A phenylalanine on a short helical stretch of the target lay among several nonpolar side chains of the starting design, a 71-residue minibinder. The target was the photosynthetic complex assembly protein PuhC from Burkholderiales. All structures and binding outcomes described here were predicted, and none was measured.

Target sequence: MQISGPAVPQETMAVQWKRDLAFVGQSNGDIAVMDVASRQEVARFHGEQGFLRGSLRALNRERKRNGMSPDLPFQLTGYVDGRITLLDTATGQRLNLESFGPTNSAVFSQLQWAKPAT

Starting binder sequence: SLETIYQLGLELGARPEASPELVSEIVEFMRKFRAELNEELGEPVDFDALSEEEAIDRLMDFVIKYAQRNQ

A model of the two together, with the target as the first chain:
């Protein structure tokens, strides 16, 4: 159902894919990416990951303000027109990842294909 | 301007090996526009008291908020 009003509808494009992913900090400083549907680790980030770490810290700061765990999943959605969003369903924050440029958005968009090691 | 700071934040995020000199220049630029940054962040941040790492964290906070506002 579309909400009527003066605002232009933003989500009229068809969803191409969607993944619920948790970004779980590890004791060695890595970030493990956990796929909710399969309950498996599908990616892991080592070392400096500027935009990834920065954007997650910003979103998790809002979670912390609301007493929420940084381990709760985010919803990563790709649309048929190539737009990609990261939604924090716990806080309602949404990032239009394409607006941050191709290099920064690619850090998240590659997770569309992420699969468990082996 | 805030747009300039936003673009610098995007560049810094895209380049994980940014030089210490670039980071320092960005931090000094943020201090110059602290009033505008604090209004956008919605809280009083003491940019003189922050380490460079802490300032970069707040730059990313600003980048996220600025993008959400202008979407």
């Amino acid at each position: 159902m579309q909400i009527s009003g003066p605002a232009v509808p933003q989500e009229t494009m068809a969803v191409q894919w969607k993944r619920d992913l948790a970004f779980v900090g590890q004791s060695n400083g890595d970030i493990a990416v956990m796929d909710v549907a399969s309950r498996q680790e599908v990616a892991r980030f080592h070392g400096e990951q500027g935009f990834l770490r920065g954007s997650l810290r910003a979103l998790n700061r809002e979670r912390k303000r609301n007493g929420m765990s940084p381990d709760l999943p985010f919803q990563l959605t790709g649309y048929v027109d190539g737009r990609i969003t990261l939604l924090d369903t716990a806080t309602g924050q949404r990032l239009n990842l394409e607006s941050f440029g191709p290099t920064n958005s690619a850090v998240f968009s590659q997770l569309q294909w992420a699969k468990p090691a082996t | 301007s805030l747009e300039t700071i936003y673009q610098l934040g995007l560049e810094l995020g895209a380049r994980p090996e940014a030089s210490p000199e670039l980071v320092s220049e960005i931090v000094e630029f943020m201090r110059k526009f602290r009033a505008e940054l604090n209004e956008e962040l919605g809280e009083p941040v003491d940019f003189d008291a922050l380490s460079e790492e802490e300032a970069i964290d707040r730059l990313m906070d600003f980048v996220i908020k600025y993008a959400q506002r202008n979407q």

That phenylalanine, F100, met binder residues L10, V63, I64 and A67. The binder's first helix also formed hydrogen bonds with target F51, S99 and N104, while its third helix lay across target G54, S55, A58 and L95 and made salt bridges with R57 and R61. Each candidate was made from, and compared with, the best design so far, termed the baseline.

## Candidate 1: E17→K

The loop edit E17→K gave a better predicted binder and was carried forward. Neither residue touched the target consistently. Elsewhere, binder M60 gained contact with target S55, while I64 and Q68 lost their packing against target F100 and L95, respectively. These shifts did not clearly explain the gain.

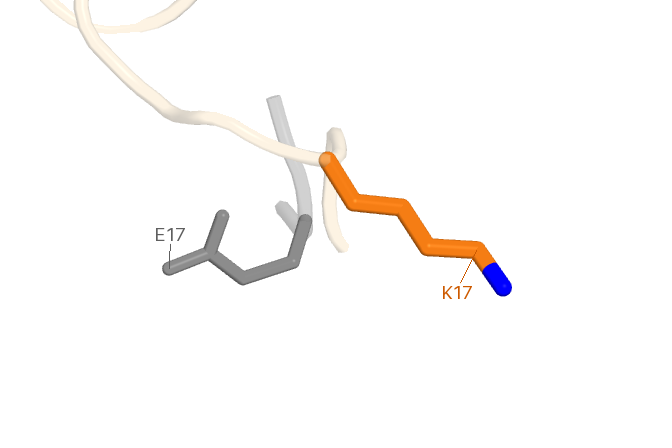
The E17→K site, with the old side chain gray and the new one orange; target residues, blue in other close-ups, are too distant to appear. Here and below, any dashes link polar atoms that lie close in one sampled model; some don't hold up in repeat predictions, and the text doesn't count them.

## Candidate 2: Y6→P/A14→M

Y6→P/A14→M, both in the first helix, was strongly disfavored by the calculation. Binder Y6 had hydrogen-bonded to the backbone of target S99, and A14 had rested against T103 while its backbone bonded to N104. The candidate could not be placed reliably. Proline may have distorted the helix, or methionine crowded the interface, but the effects were not separated.

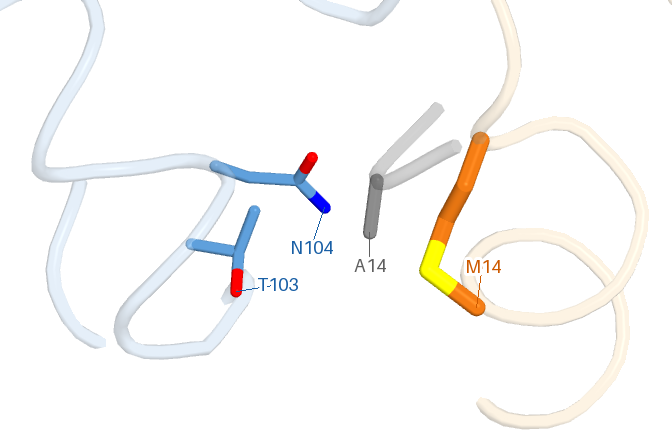
A14→M beside target T103 and N104, with the candidate overlaid on the baseline pose.

## Candidate 3: M60→F

Predicted affinity was higher with M60→F, in the third helix, and this edit joined the baseline. Methionine had touched target F51, G54 and S55; phenylalanine kept F51 and G54, and the backbone of binder A18 gained a hydrogen bond to target E48. A flat ring plausibly suited the surface left open by glycine beside the aromatic F51.

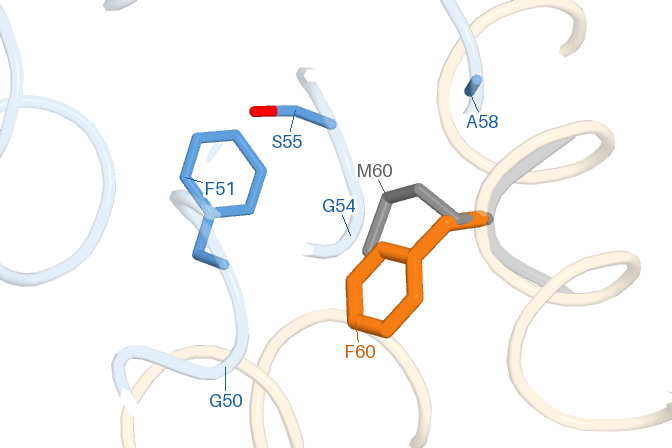
M60→F with target G50, F51, G54, S55 and A58.

## Candidate 4: L10→H

L10→H produced a much poorer predicted binder. Histidine still met target F100 from the first helix, but the backbone hydrogen bond to N104 disappeared. The binder shifted, also losing its hydrogen bonds to target S99 and F51 and its contact with T103. A polar ring probably fitted this nonpolar site less well than leucine.

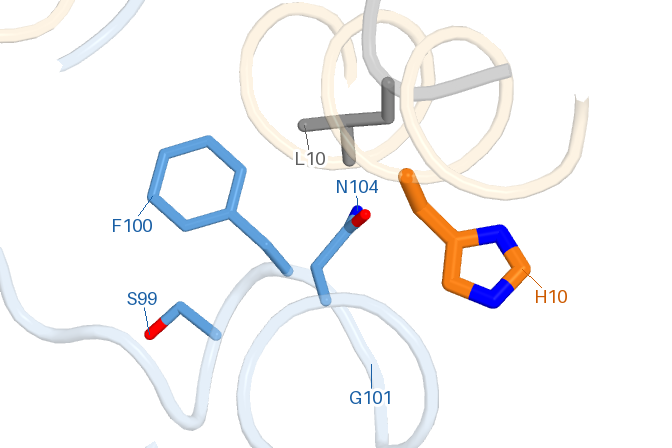
L10→H with target S99, F100, G101 and N104.

## Candidate 5: E43→Q

The loop edit E43→Q was predicted to be neutral and was not retained. Glutamate had no persistent target contact in the baseline, and glutamine only grazed target R65, so removing the charge apparently cost little.

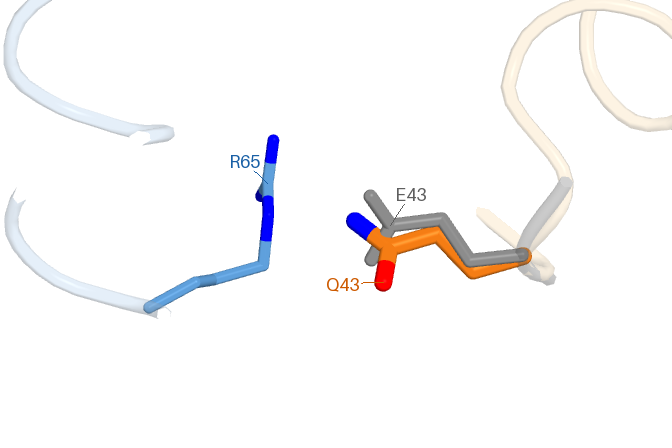
E43→Q near target R65.

## Candidate 6: E43→W/Q71→H

With E43→W/Q71→H, predicted affinity was about the same, and the baseline stood. Tryptophan lay against target R65. At the binder's C-terminus, a hydrogen bond from Q71 to target N96 gave way to one from the histidine backbone to S99. These new loop contacts brought no evident net benefit.

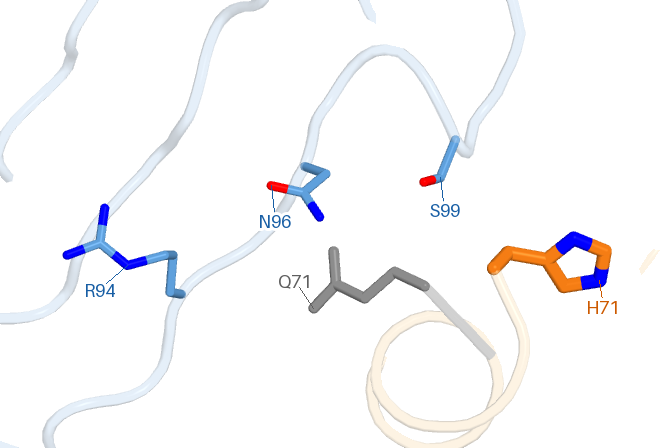
Q71→H with target R94, N96 and S99.

## Candidate 7: R58→H

The calculation neither favored nor disfavored R58→H, which was set aside. This third-helix arginine had been close to the similarly charged target R61, whereas histidine made no lasting contact. Any repulsion relieved was presumably small.

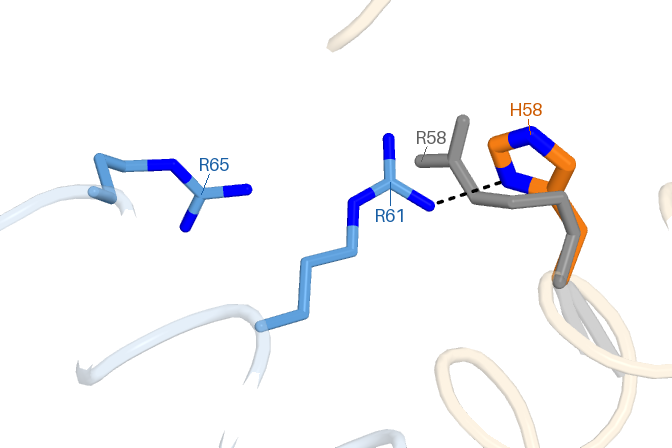
R58→H near target R61 and R65.

## Candidate 8: G13→Y

G13→Y, in the first helix, was predicted to be highly deleterious. Glycine had formed a backbone-to-backbone hydrogen bond with target F51. Tyrosine leaned against F51 but lost that bond, suggesting that its bulk held the two main chains apart.

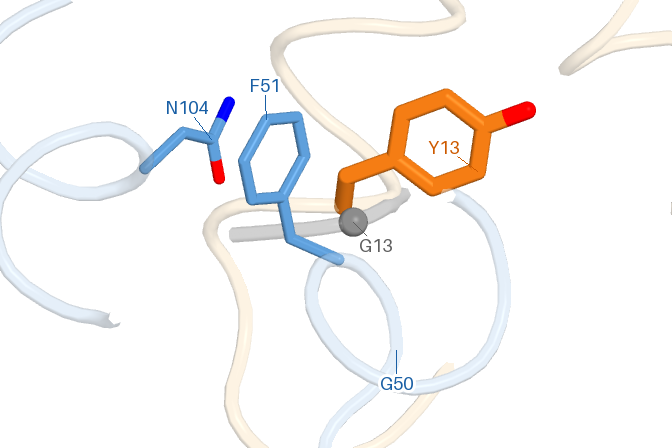
G13→Y with target G50, F51 and N104.

## Candidate 9: F60→Q

Predicted affinity was far lower after F60→Q. Glutamine touched target G50 instead of F51 and G54. Although binder I64 reached F51, and D57 and D61 made new polar contacts with target R57, the hydrogen bonds from Y6 and A18 were lost. A flexible, polar side chain seemed unable to replace the ring's packing.

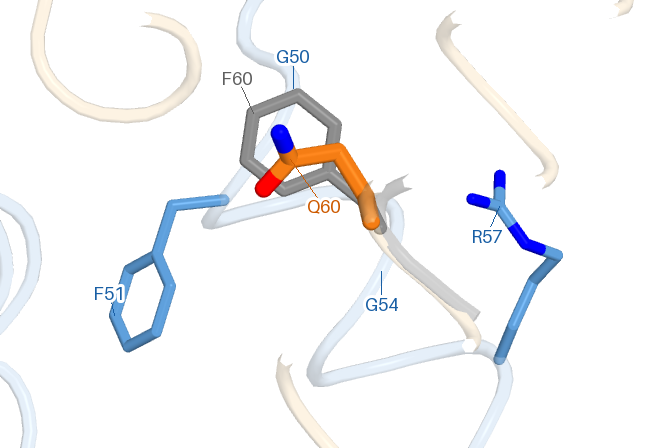
F60→Q with target G50, F51, G54 and R57, the baseline binder being overlaid on the new pose.

## Candidate 10: I64→V

I64→V, in the third helix, left predicted affinity essentially unchanged and was not kept. Valine preserved contact with target S55 and L95 and exchanged F100 for A58, so a smaller nonpolar residue appeared tolerable. Binder Y6 lost its bond to target S99 here too, suggesting that this loss alone need not be costly.

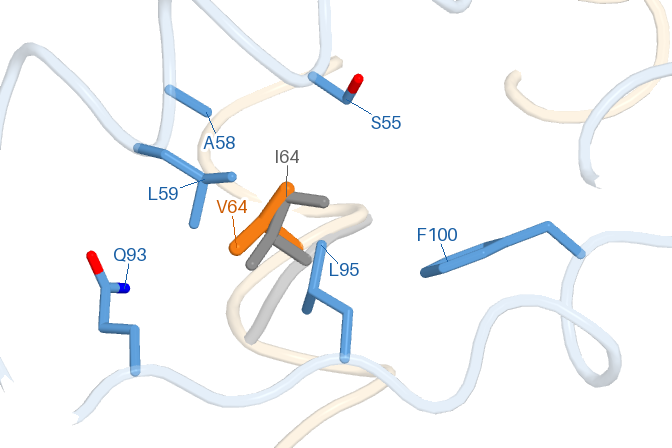
I64→V among target S55, A58, L59, L95 and F100.

## Candidate 11: K17→M/F60→L

The K17→M/F60→L candidate was a far poorer predicted binder. Methionine lost the lysine's faint contact with target E48. Leucine, like glutamine before it, met target G50 instead of F51 and G54, and binder Y6, A18 and Q68 lost hydrogen bonds. The resemblance suggested that hydrophobicity alone was insufficient at position 60, although the loop edit may have contributed.

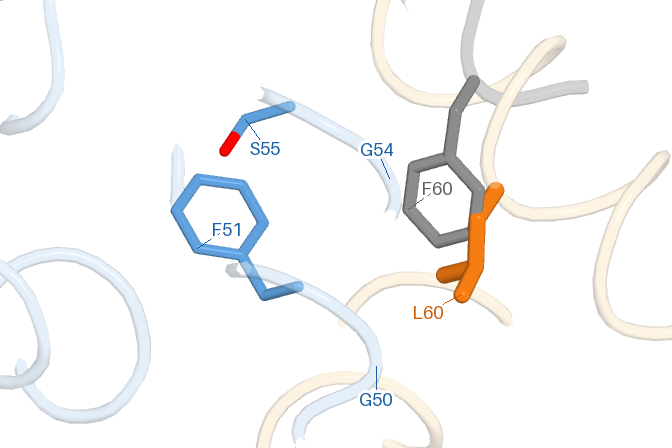
F60→L with target G50, F51, G54 and S55.

## Candidate 12: L10→W/K17→L

The calculation heavily disfavored L10→W/K17→L. In the baseline, L10 engaged target F100 and N104, and K17 brushed E48; the candidate had no dependable binding arrangement. Tryptophan may have been too large for the leucine site, but neither edit was tested alone.

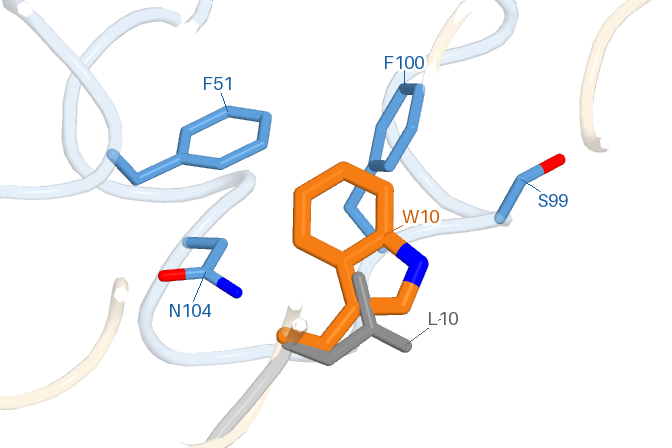
L10→W with target F51, S99, F100 and N104, the candidate being overlaid on the baseline pose.

## Candidate 13: L10→P

L10→P lowered predicted affinity sharply. Proline still touched target F100, but the backbone bond to N104 was lost, along with the Y6 and A18 hydrogen bonds and the contact of binder A14 with target T103. Lacking an amide hydrogen, proline probably disturbed the first helix.

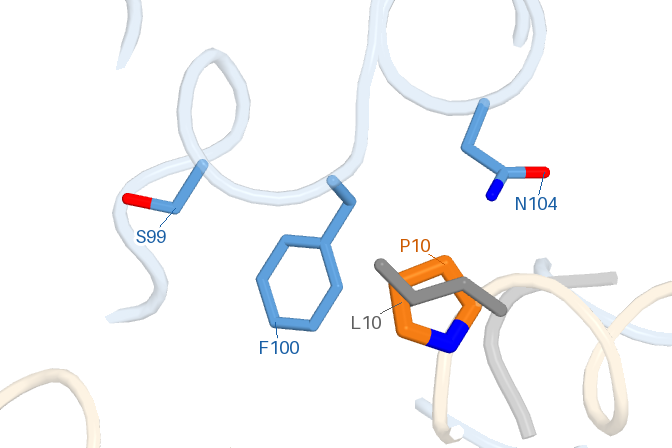
L10→P with target S99, F100 and N104.

## Candidate 14: A18→I/F60→M

A18→I/F60→M was predicted to be deleterious. In the loop, isoleucine only skimmed target E48, to which the alanine backbone had bonded. Methionine kept both target F51 and G54. The result agreed with the earlier preference for phenylalanine over methionine, though the share of each edit was unresolved.

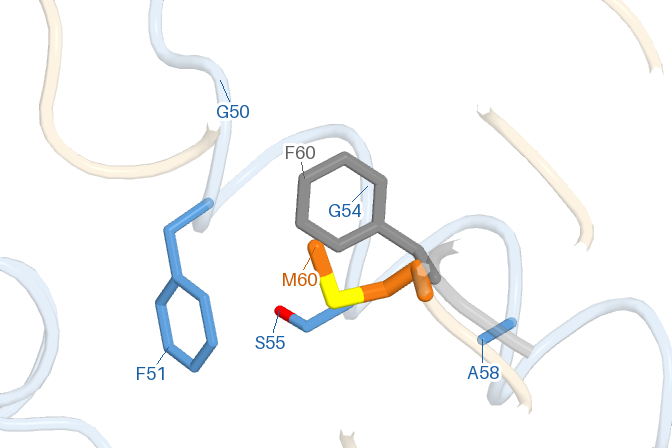
F60→M with target G50, F51, G54, S55 and A58.

## Candidate 15: G13→A/I64→L

G13→A/I64→L was favored by the calculation and became the baseline. Unlike tyrosine, alanine added contact with target F51 while preserving the backbone hydrogen bond. Leucine retained target S55, L95 and F100 and also reached A58 and L59. Binder A18 lost its bond to target E48. Closer filling of either site could have explained the gain, so neither edit could be credited alone.

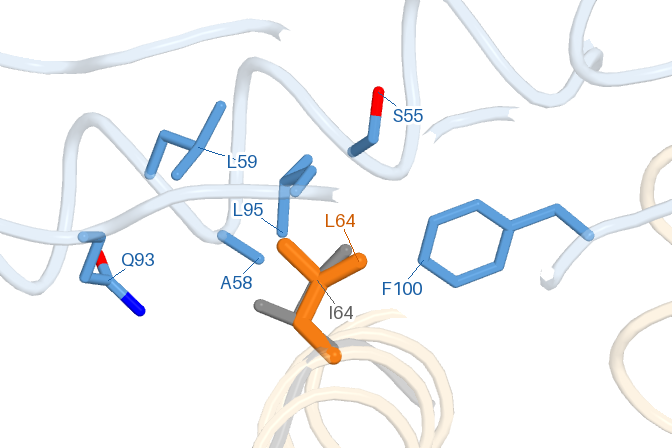
I64→L among target S55, A58, L59, L95 and F100.

## Candidate 16: Q68→E

Q68→E, late in the third helix, was predicted to be neutral and was not adopted. Glutamine had bonded to the backbone of target R94 and rested against L95, whereas glutamate made only glancing contact with Q93 and R94. The lost contacts may have mattered little, or attraction to the arginine may have compensated.

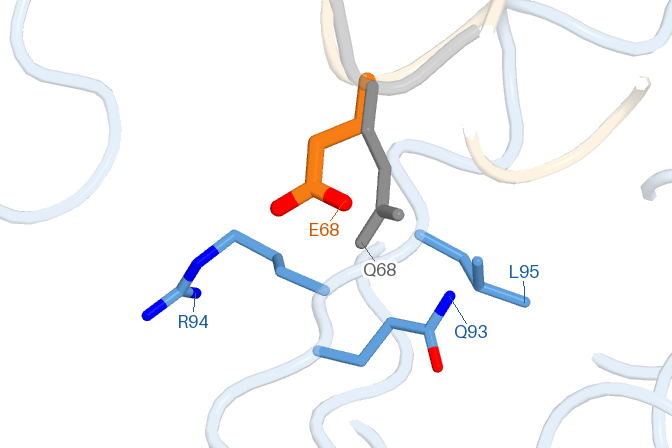
Q68→E with target Q93, R94 and L95.

## The resulting design

The best design carried G13→A/E17→K/M60→F/I64→L. It was a far better predicted binder than the starting design, and its interface was modelled with confidence.

Final binder sequence: SLETIYQLGLELAARPKASPELVSEIVEFMRKFRAELNEELGEPVDFDALSEEEAIDRLFDFVLKYAQRNQ

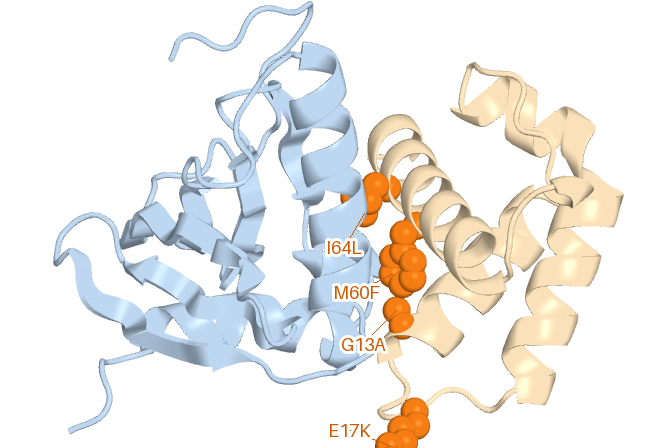
The final complex, with the target pale blue, the binder pale orange and side chains that differ from the start as orange spheres.

The predictions favored a binder that covered target F51 and F100 with closely fitted nonpolar residues. On the first helix, this meant leucine at position 10 and a residue at 13 small enough to preserve the backbone bond to F51, with Y6 and A14 retained beside target S99 and T103. On the third, it meant phenylalanine at 60, over target F51 and G54, and an aliphatic residue at 64, leucine in the best design. Lysine was preferred to glutamate at 17, for unclear reasons, while binder positions 43, 58, 68 and 71 tolerated the edits tried. The calculations argued against proline in the first helix, histidine and possibly tryptophan at 10, a bulky residue at 13, and giving up the aromatic ring at 60.